User: What is the target, and where does the minibinder sit on it?

Target sequence: MVIKIEMREKMKSCILLAAFSTFSIFSSQSLAECKGSQNMPGEQISLPFKKNEKSLSPEDAKRLKDWADSMNGKYPIQQWLSIGAYAQPNEYMPDTLSISRGVSIAKLALDDGLVKAPIEIKSHVGSIGNPGSYDDESRSVTLQLSPGCPDNCCDGK

Starting binder: MSKLVEVIFFARDKDGIKKFRVVPDKDGDDIIFIIYLDDDDDPYTMEIDKEDLENPAVLREKMEEFLEENGLDDLEVIGPVRVYVDDDDDD

Here is the predicted structure of the unmutated complex.
Amino acid sequence: MVIKIEMREKMKSCILLAAFSTFSIFSSQSLAECKGSQNMPGEQISLPFKKNEKSLSPEDAKRLKDWADSMNGKYPIQQWLSIGAYAQPNEYMPDTLSISRGVSIAKLALDDGLVKAPIEIKSHVGSIGNPGSYDDESRSVTLQLSPGCPDNCCDGK
Amino acid sequence: MSKLVEVIFFARDKDGIKKFRVVPDKDGDDIIFIIYLDDDDDPYTMEIDKEDLENPAVLREKMEEFLEENGLDDLEVIGPVRVYVDDDDDD
């Protein structure tokens, strides 16, 4: 079996010709510039809370689980997981409550397998968007996944 | 306008994910993390440079090194989770 190694030595002799051909093969391309976006559009889910609560309903916990499975199935590269957590001013200890909601959702997201990206939680007290509007969306956590692409190039697929 | 107020680490084993309670403490230009792996154990310490607080990859590496140095390399580090609040100052 070692005898077959000498057949590779004759390939080394052809390298001198390949070196001459190296001047001819400048067709090897440098990496092309990305023709698509460097980032994919983000995806998000919003999860409501009842007044003064920091736990999801079983139905919304399932929504988060299904969303997490979908994100992991779609996006092998995940750059950031952003969590916006809200409480209304008329809730009990709303500064603490908004943080608690965000942290509880971060733990559920990790349990559900969203472990590929770093997590940032931004907590707020007040309405989403318009000041003074206090509806169910002001008692919420929104997760936004920012996916990436191989070679930092998303070609629209 | 946002201010970092907390860093949270999680560790995963075969039984699930457990939260490390991390309390930052300043020592001059350095940050000392006081790490509670559970409520019953004495805490551990880990030094973190201020600039590293904003680098999640570095924080994760330091936590992995911490676990290995303390004989806990069967735990998988998950995180960090960085928590920001609105800063009322309009700096």

Model: The target is an OmpA family protein from Burkholderiaceae. The site combines a helical face, running from I99 to D111, loop residues V115 and P118, and a strand from I119 to H124. The binder's fifth strand pairs with that strand through backbone hydrogen bonds, while side chains from its first, second and fifth strands meet the helical face. All structures and binding outcomes here are computed predictions, not measurements.

User: True or false: R82L strengthens binding to the target.

Model: False; predicted binding gets weaker. Binder R82, in the fifth strand, makes backbone hydrogen bonds with target I119 and I121. Leucine keeps them, so the contacts do not explain the decline. The starting design remains the incumbent, the best so far.

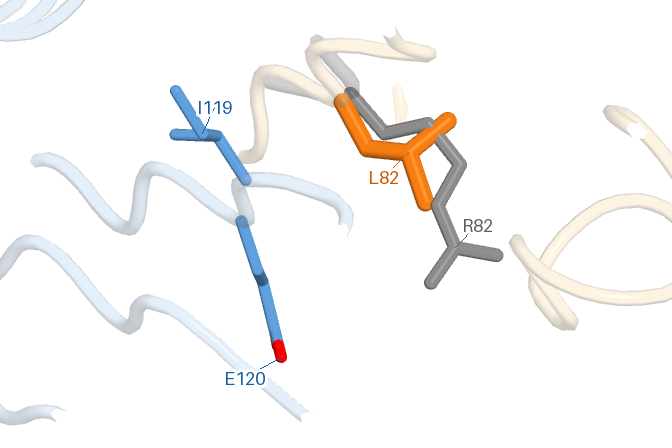
R82L is shown with the old side chain gray, the new one orange, and target I119 and E120 blue. Throughout, dashed lines are the polar contacts of just the one model drawn; only those that persist from model to model count as bonds in the text.

User: How does P80V compare with the incumbent in affinity?

Model: It is predicted to outperform it by a wide margin. The fifth-strand proline only grazes target P118 and I119, whereas valine forms a backbone hydrogen bond with I119. Proline lacks an amide hydrogen and fits strands poorly, so valine probably helps by extending the pairing. Although binder I17 loses contact with target L110, P80V is carried forward.

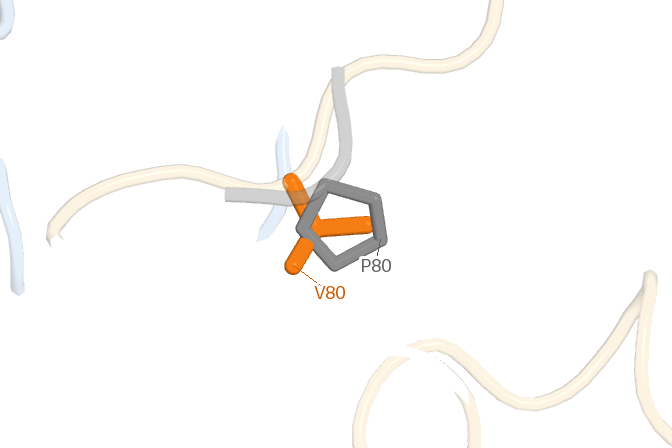
P80V is shown in close-up, with no target residue near enough to be drawn.

User: What is the expected affinity change for E6M?

Model: None to speak of is predicted. Glutamate and methionine at this first-strand position both merely brush target I99, so the more hydrophobic side chain gains no real packing. The change is dropped.

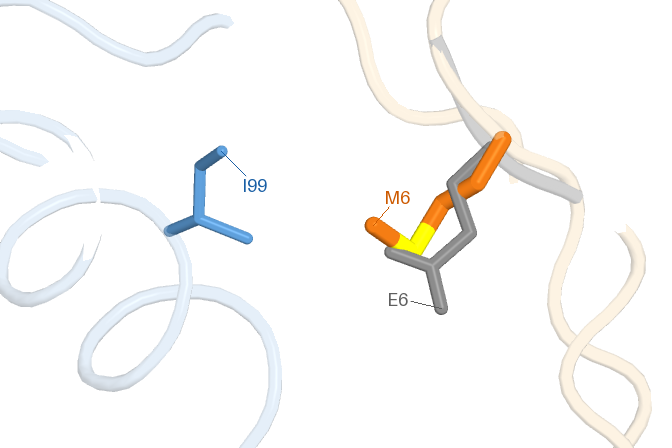
E6M is shown beside target I99.

User: Would V81K be considered an affinity-maturing change?

Model: No, it sharply erodes predicted affinity. Binder V81, in the fifth strand, rests against target I119 and I121. With lysine, the binder cannot be placed reliably, so its new contacts are unknown. A long, charged side chain is plausibly a poor fit among those isoleucines. Valine stays.

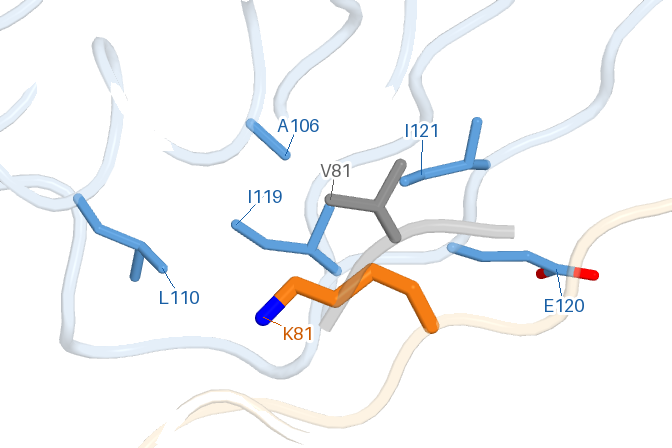
V81K is shown with target A106, L110, I119, E120 and I121.

User: True or false: P56F tightens binding.

Model: False; modelled binding is essentially unchanged. Proline in the binder's second helix lies against target P118, and phenylalanine reaches E120 as well. The wider contact brings no evident benefit, and the incumbent stands.

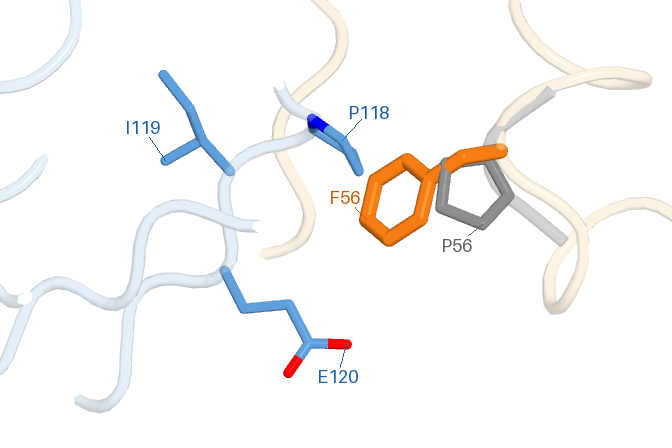
P56F is shown with target P118, I119 and E120.

User: How does I17L+E51K measure up against the incumbent?

Model: It matches it closely in predicted affinity. Binder I17, in the second strand, touches target K107 and D111, while leucine keeps only K107. Position 51, in the binder's first helix, has no consistent target contact with either charge. Neither change is kept.

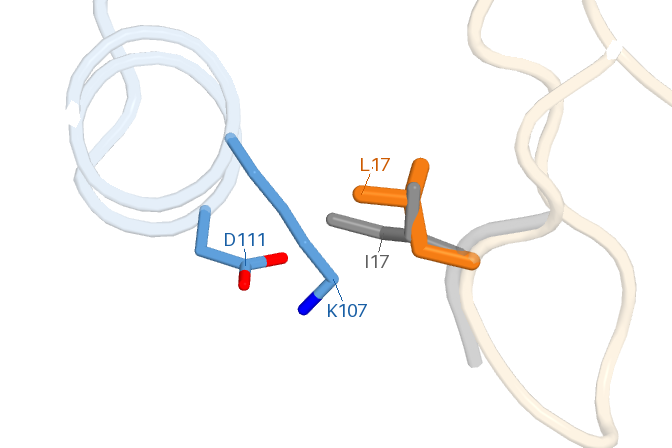
I17L is shown with target K107 and D111.

User: What affinity change is expected for E6M+R82N?

Model: A decrease is predicted. Binder position 6 still only skims target I99. In the incumbent, R82 forms a salt bridge with target E120; asparagine loses it but keeps the backbone bonds, and binder Y84 gains contact with target K122. Since E6M alone is neutral, R82N is the likelier cause, perhaps through the lost charge pair. Both are dropped.

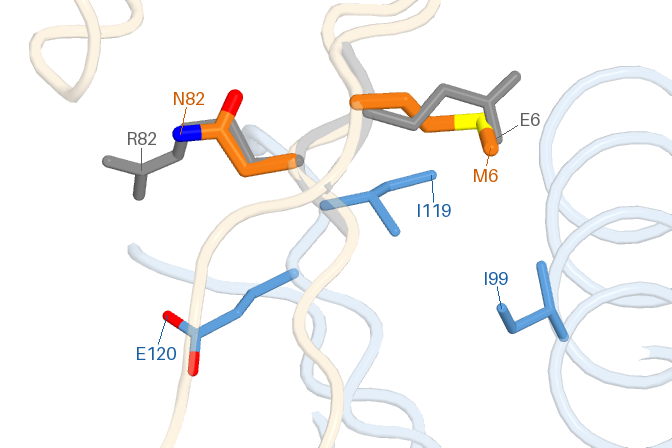
E6M+R82N is shown with target I99, I119 and E120.

User: Would I17L+R82L count as affinity-maturing?

Model: No, computed affinity stays flat. Binder L17 gives up target D111, and L82 loses the salt bridge to target E120 while preserving the strand pairing. Meanwhile binder Y84 gains packing against target K122 and a backbone hydrogen bond to S123, which may offset the losses. The incumbent is retained.

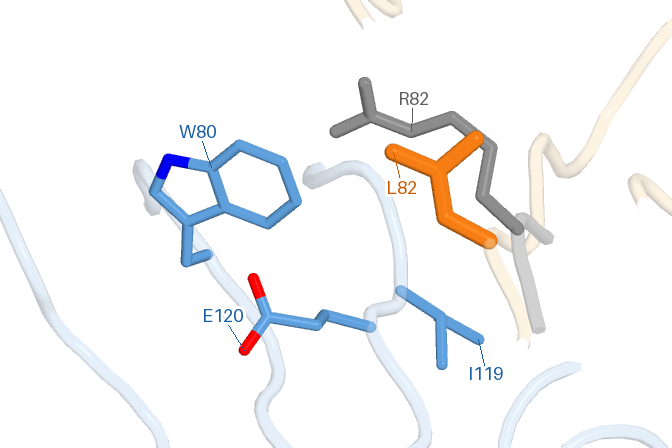
R82L is shown with target W80, I119 and E120.

User: True or false: I8V+D86P strengthens binding.

Model: True, predicted binding improves. In the binder's first strand, the smaller valine keeps isoleucine's contact with target V103. In the fifth, proline trades aspartate's hydrogen bond to target H124 for a light touch on S123 and H124. These contacts do not explain the gain, and neither change can be credited separately. Both join P80V in the new incumbent.

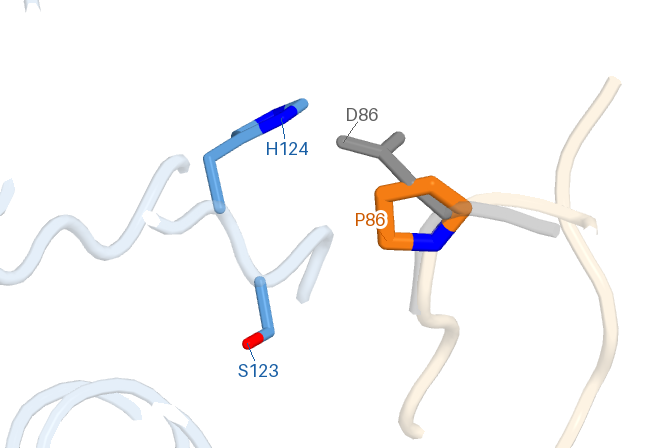
D86P is shown with target S123 and H124.

User: How does G79M compare with that incumbent?

Model: It falls far short in predicted affinity. The fifth-strand glycine hardly meets target L110, while methionine presses against L110, V115, A117, P118 and I119. However, the binder shifts, and its V80 loses the backbone bond to target I119. The added bulk seems to pry the paired strands apart at this end. Glycine stays.

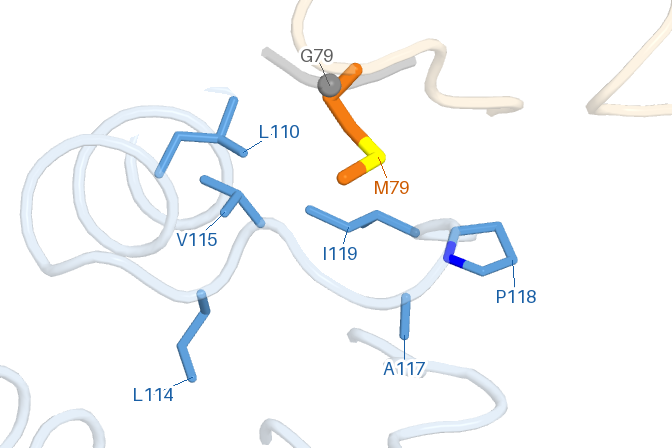
G79M is shown with target L110, L114, V115, A117, P118 and I119.

User: What is the expected affinity change for I17H+R82H?

Model: A large predicted decrease. Binder H17 replaces packing against target K107 and D111 with a hydrogen bond to D111. Binder H82 keeps its backbone bonds but loses both packing and the salt bridge with target E120, as fits a shorter, mostly neutral residue. The binder also moves, its Y84 gaining a backbone bond to target S123 and its V8 leaving target V103. The blame cannot be apportioned, and neither change is kept.

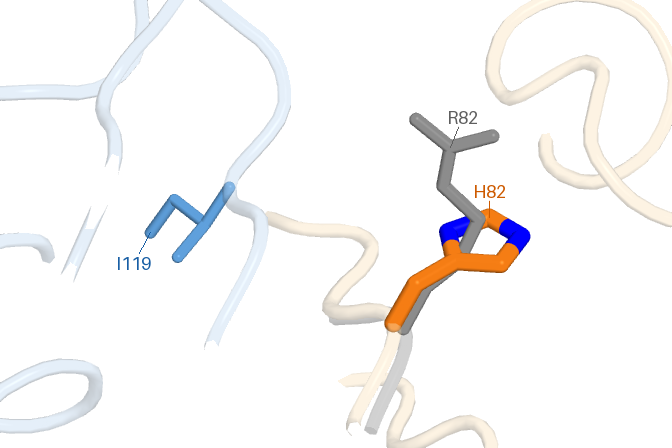
R82H is shown near target I119, with the old binder laid onto the new pose.

User: Would R82L alone mature the affinity of the present incumbent?

Model: No, it erodes predicted affinity. Leucine keeps the backbone bonds and reaches target W80, but gives up arginine's packing and salt bridge with target E120. Binder Y84 also leaves E120, gaining contacts with target K122 and S123. The new hydrophobic contact apparently does not make up for releasing E120, so arginine stays.

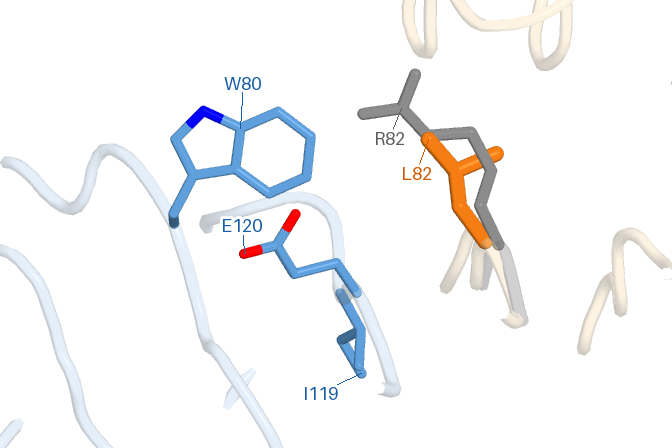
R82L is shown alongside target W80, I119 and E120.

User: True or false: V81A improves binding.

Model: False; predicted binding is about the same. Alanine still sits against target I119 and I121, and binder F10 gains contact with target V103 and A106. Set beside the lysine result, this suggests that the position accepts a smaller nonpolar residue much more readily than a long, charged one. The incumbent keeps valine.

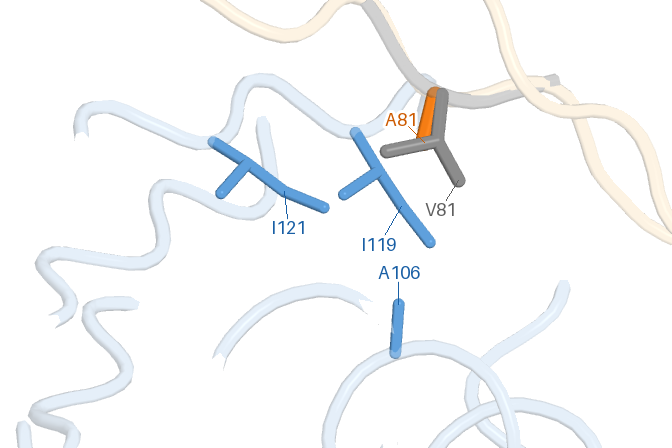
V81A is shown with target A106, I119 and I121.

User: How does the S2M design compare with the incumbent?

Model: Its modelled affinity is a close match. Serine in the first strand scarcely reaches target K122, whereas methionine lies against K122 and H124, and binder R12 gains a salt bridge with target D111. These additions may be too peripheral to matter, and S2M is not adopted.

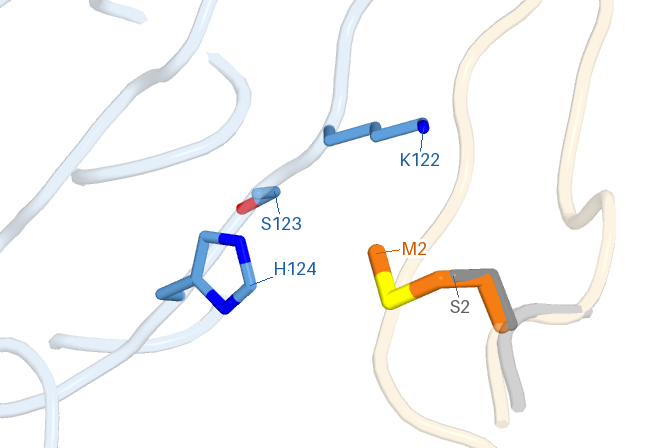
S2M is shown with target K122, S123 and H124.

User: What should P86Q do to affinity?

Model: Nothing to speak of, by prediction. Where proline only grazes target S123 and H124, glutamine contacts K122 and H124 and makes a backbone bond with S123. Binder Y84 also picks up target K122. Unlike at binder position 80, replacing proline and extending the pairing brings no clear gain, so P86 stays.

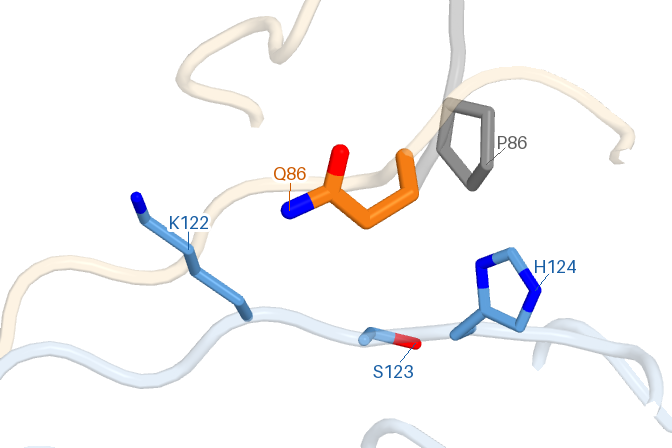
P86Q is shown with target K122, S123 and H124.

User: Would V8M+F10Y be considered affinity-maturing?

Model: No, computed affinity declines. Both first-strand positions keep their partners: target V103 for methionine, and target K107 and L110 for tyrosine. Binder I78 gains contact with target V115, but binder R82 loses its salt bridge to target E120. The larger side chains may disturb the fit, though their separate effects are unknown. Both are dropped.

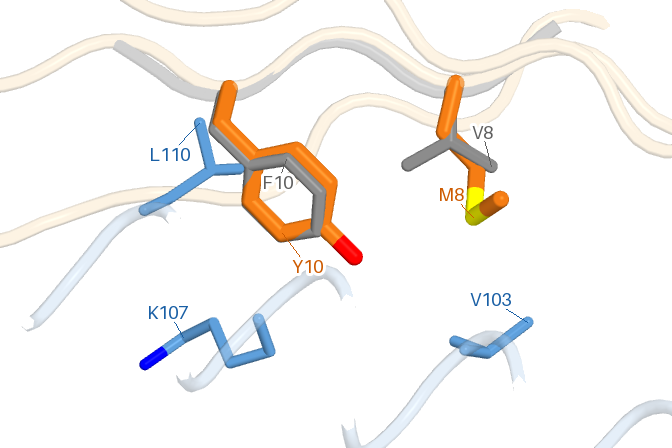
V8M+F10Y is shown with target V103, K107 and L110, with the old binder laid onto the new pose.

User: True or false: D42I+G79M strengthens binding.

Model: False; predicted binding gets much weaker. Binder loop position 42 has no lasting target contact before or after. In place of glycine's faint touch on target L110, methionine contacts L110, V115, P118 and I119. Binder V80 and R82 lose their backbone bonds to target I119, and binder P56 leaves target P118. The resemblance to G79M alone points to methionine as the cause. The incumbent stands.

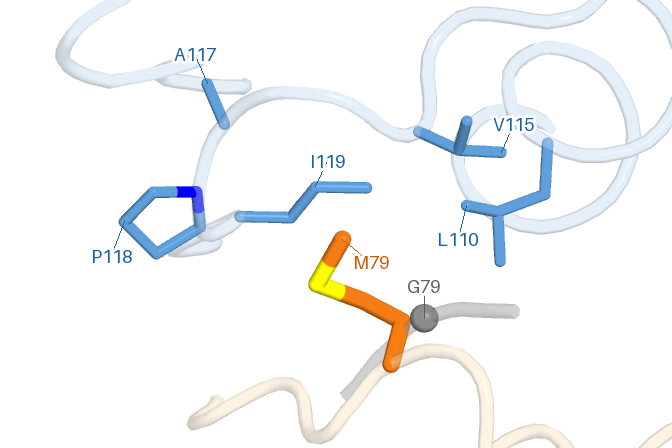
G79M is shown with target L110, V115, A117, P118 and I119.

User: How does K19L compare with the incumbent in affinity?

Model: It is predicted to fall short. Lysine and leucine in the second strand both just brush target V103, but with leucine, binder V8 loses its packing against V103. The harm may therefore be indirect. Lysine stays.

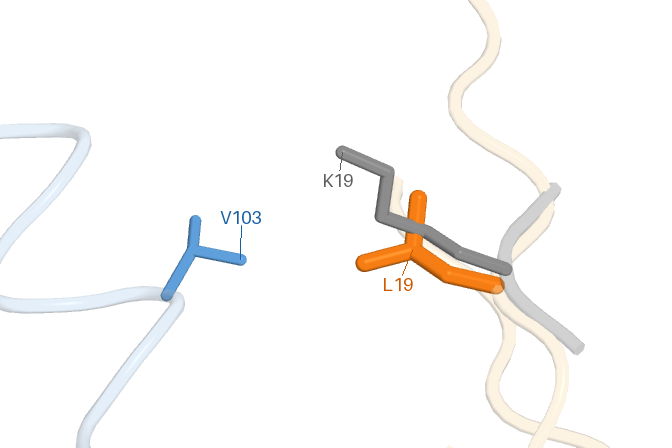
K19L is shown beside target V103.

User: Which design is best overall, and what does this target want from a binder?

Model: The best is I8V+P80V+D86P, with far better predicted binding than the start and a confidently modelled interface.

Its sequence is: MSKLVEVVFFARDKDGIKKFRVVPDKDGDDIIFIIYLDDDDDPYTMEIDKEDLENPAVLREKMEEFLEENGLDDLEVIGVVRVYVPDDDDD

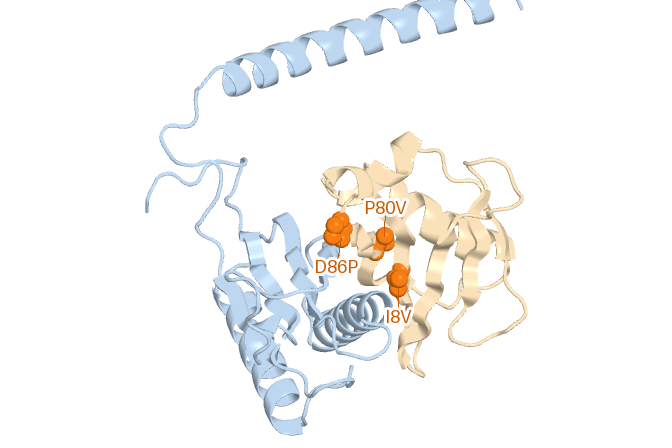
The whole final complex is shown with the target pale blue, the binder pale orange, and side chains that differ from the start as orange spheres.

The predictions favor a binder strand paired with the target's: V80 bonds to target I119, R82 to I119 and I121, and Y84 to I121 and S123. The clearest gain comes from a strand-friendly residue at binder position 80, valine in place of proline.

Around that backbone, they favor compact nonpolar side chains, with binder V81 against target I119 and I121, where alanine also serves, and binder V83 against target I99 and I121. Binder V8, F10 and I17 cover the helical face, and P56 meets target P118. Arginine is preferred at binder position 82, probably in part for its salt bridge with target E120. That is not the whole explanation, since leucine is worse even before the bridge appears, yet is tolerated alongside I17L.

The predictions disfavor methionine in place of binder G79, lysine at 81, K19L and the V8M+F10Y pair. Extra contacts from binder positions 2, 56 and 86 bring no clear benefit, and packing gained at the expense of the strand pairing is best avoided.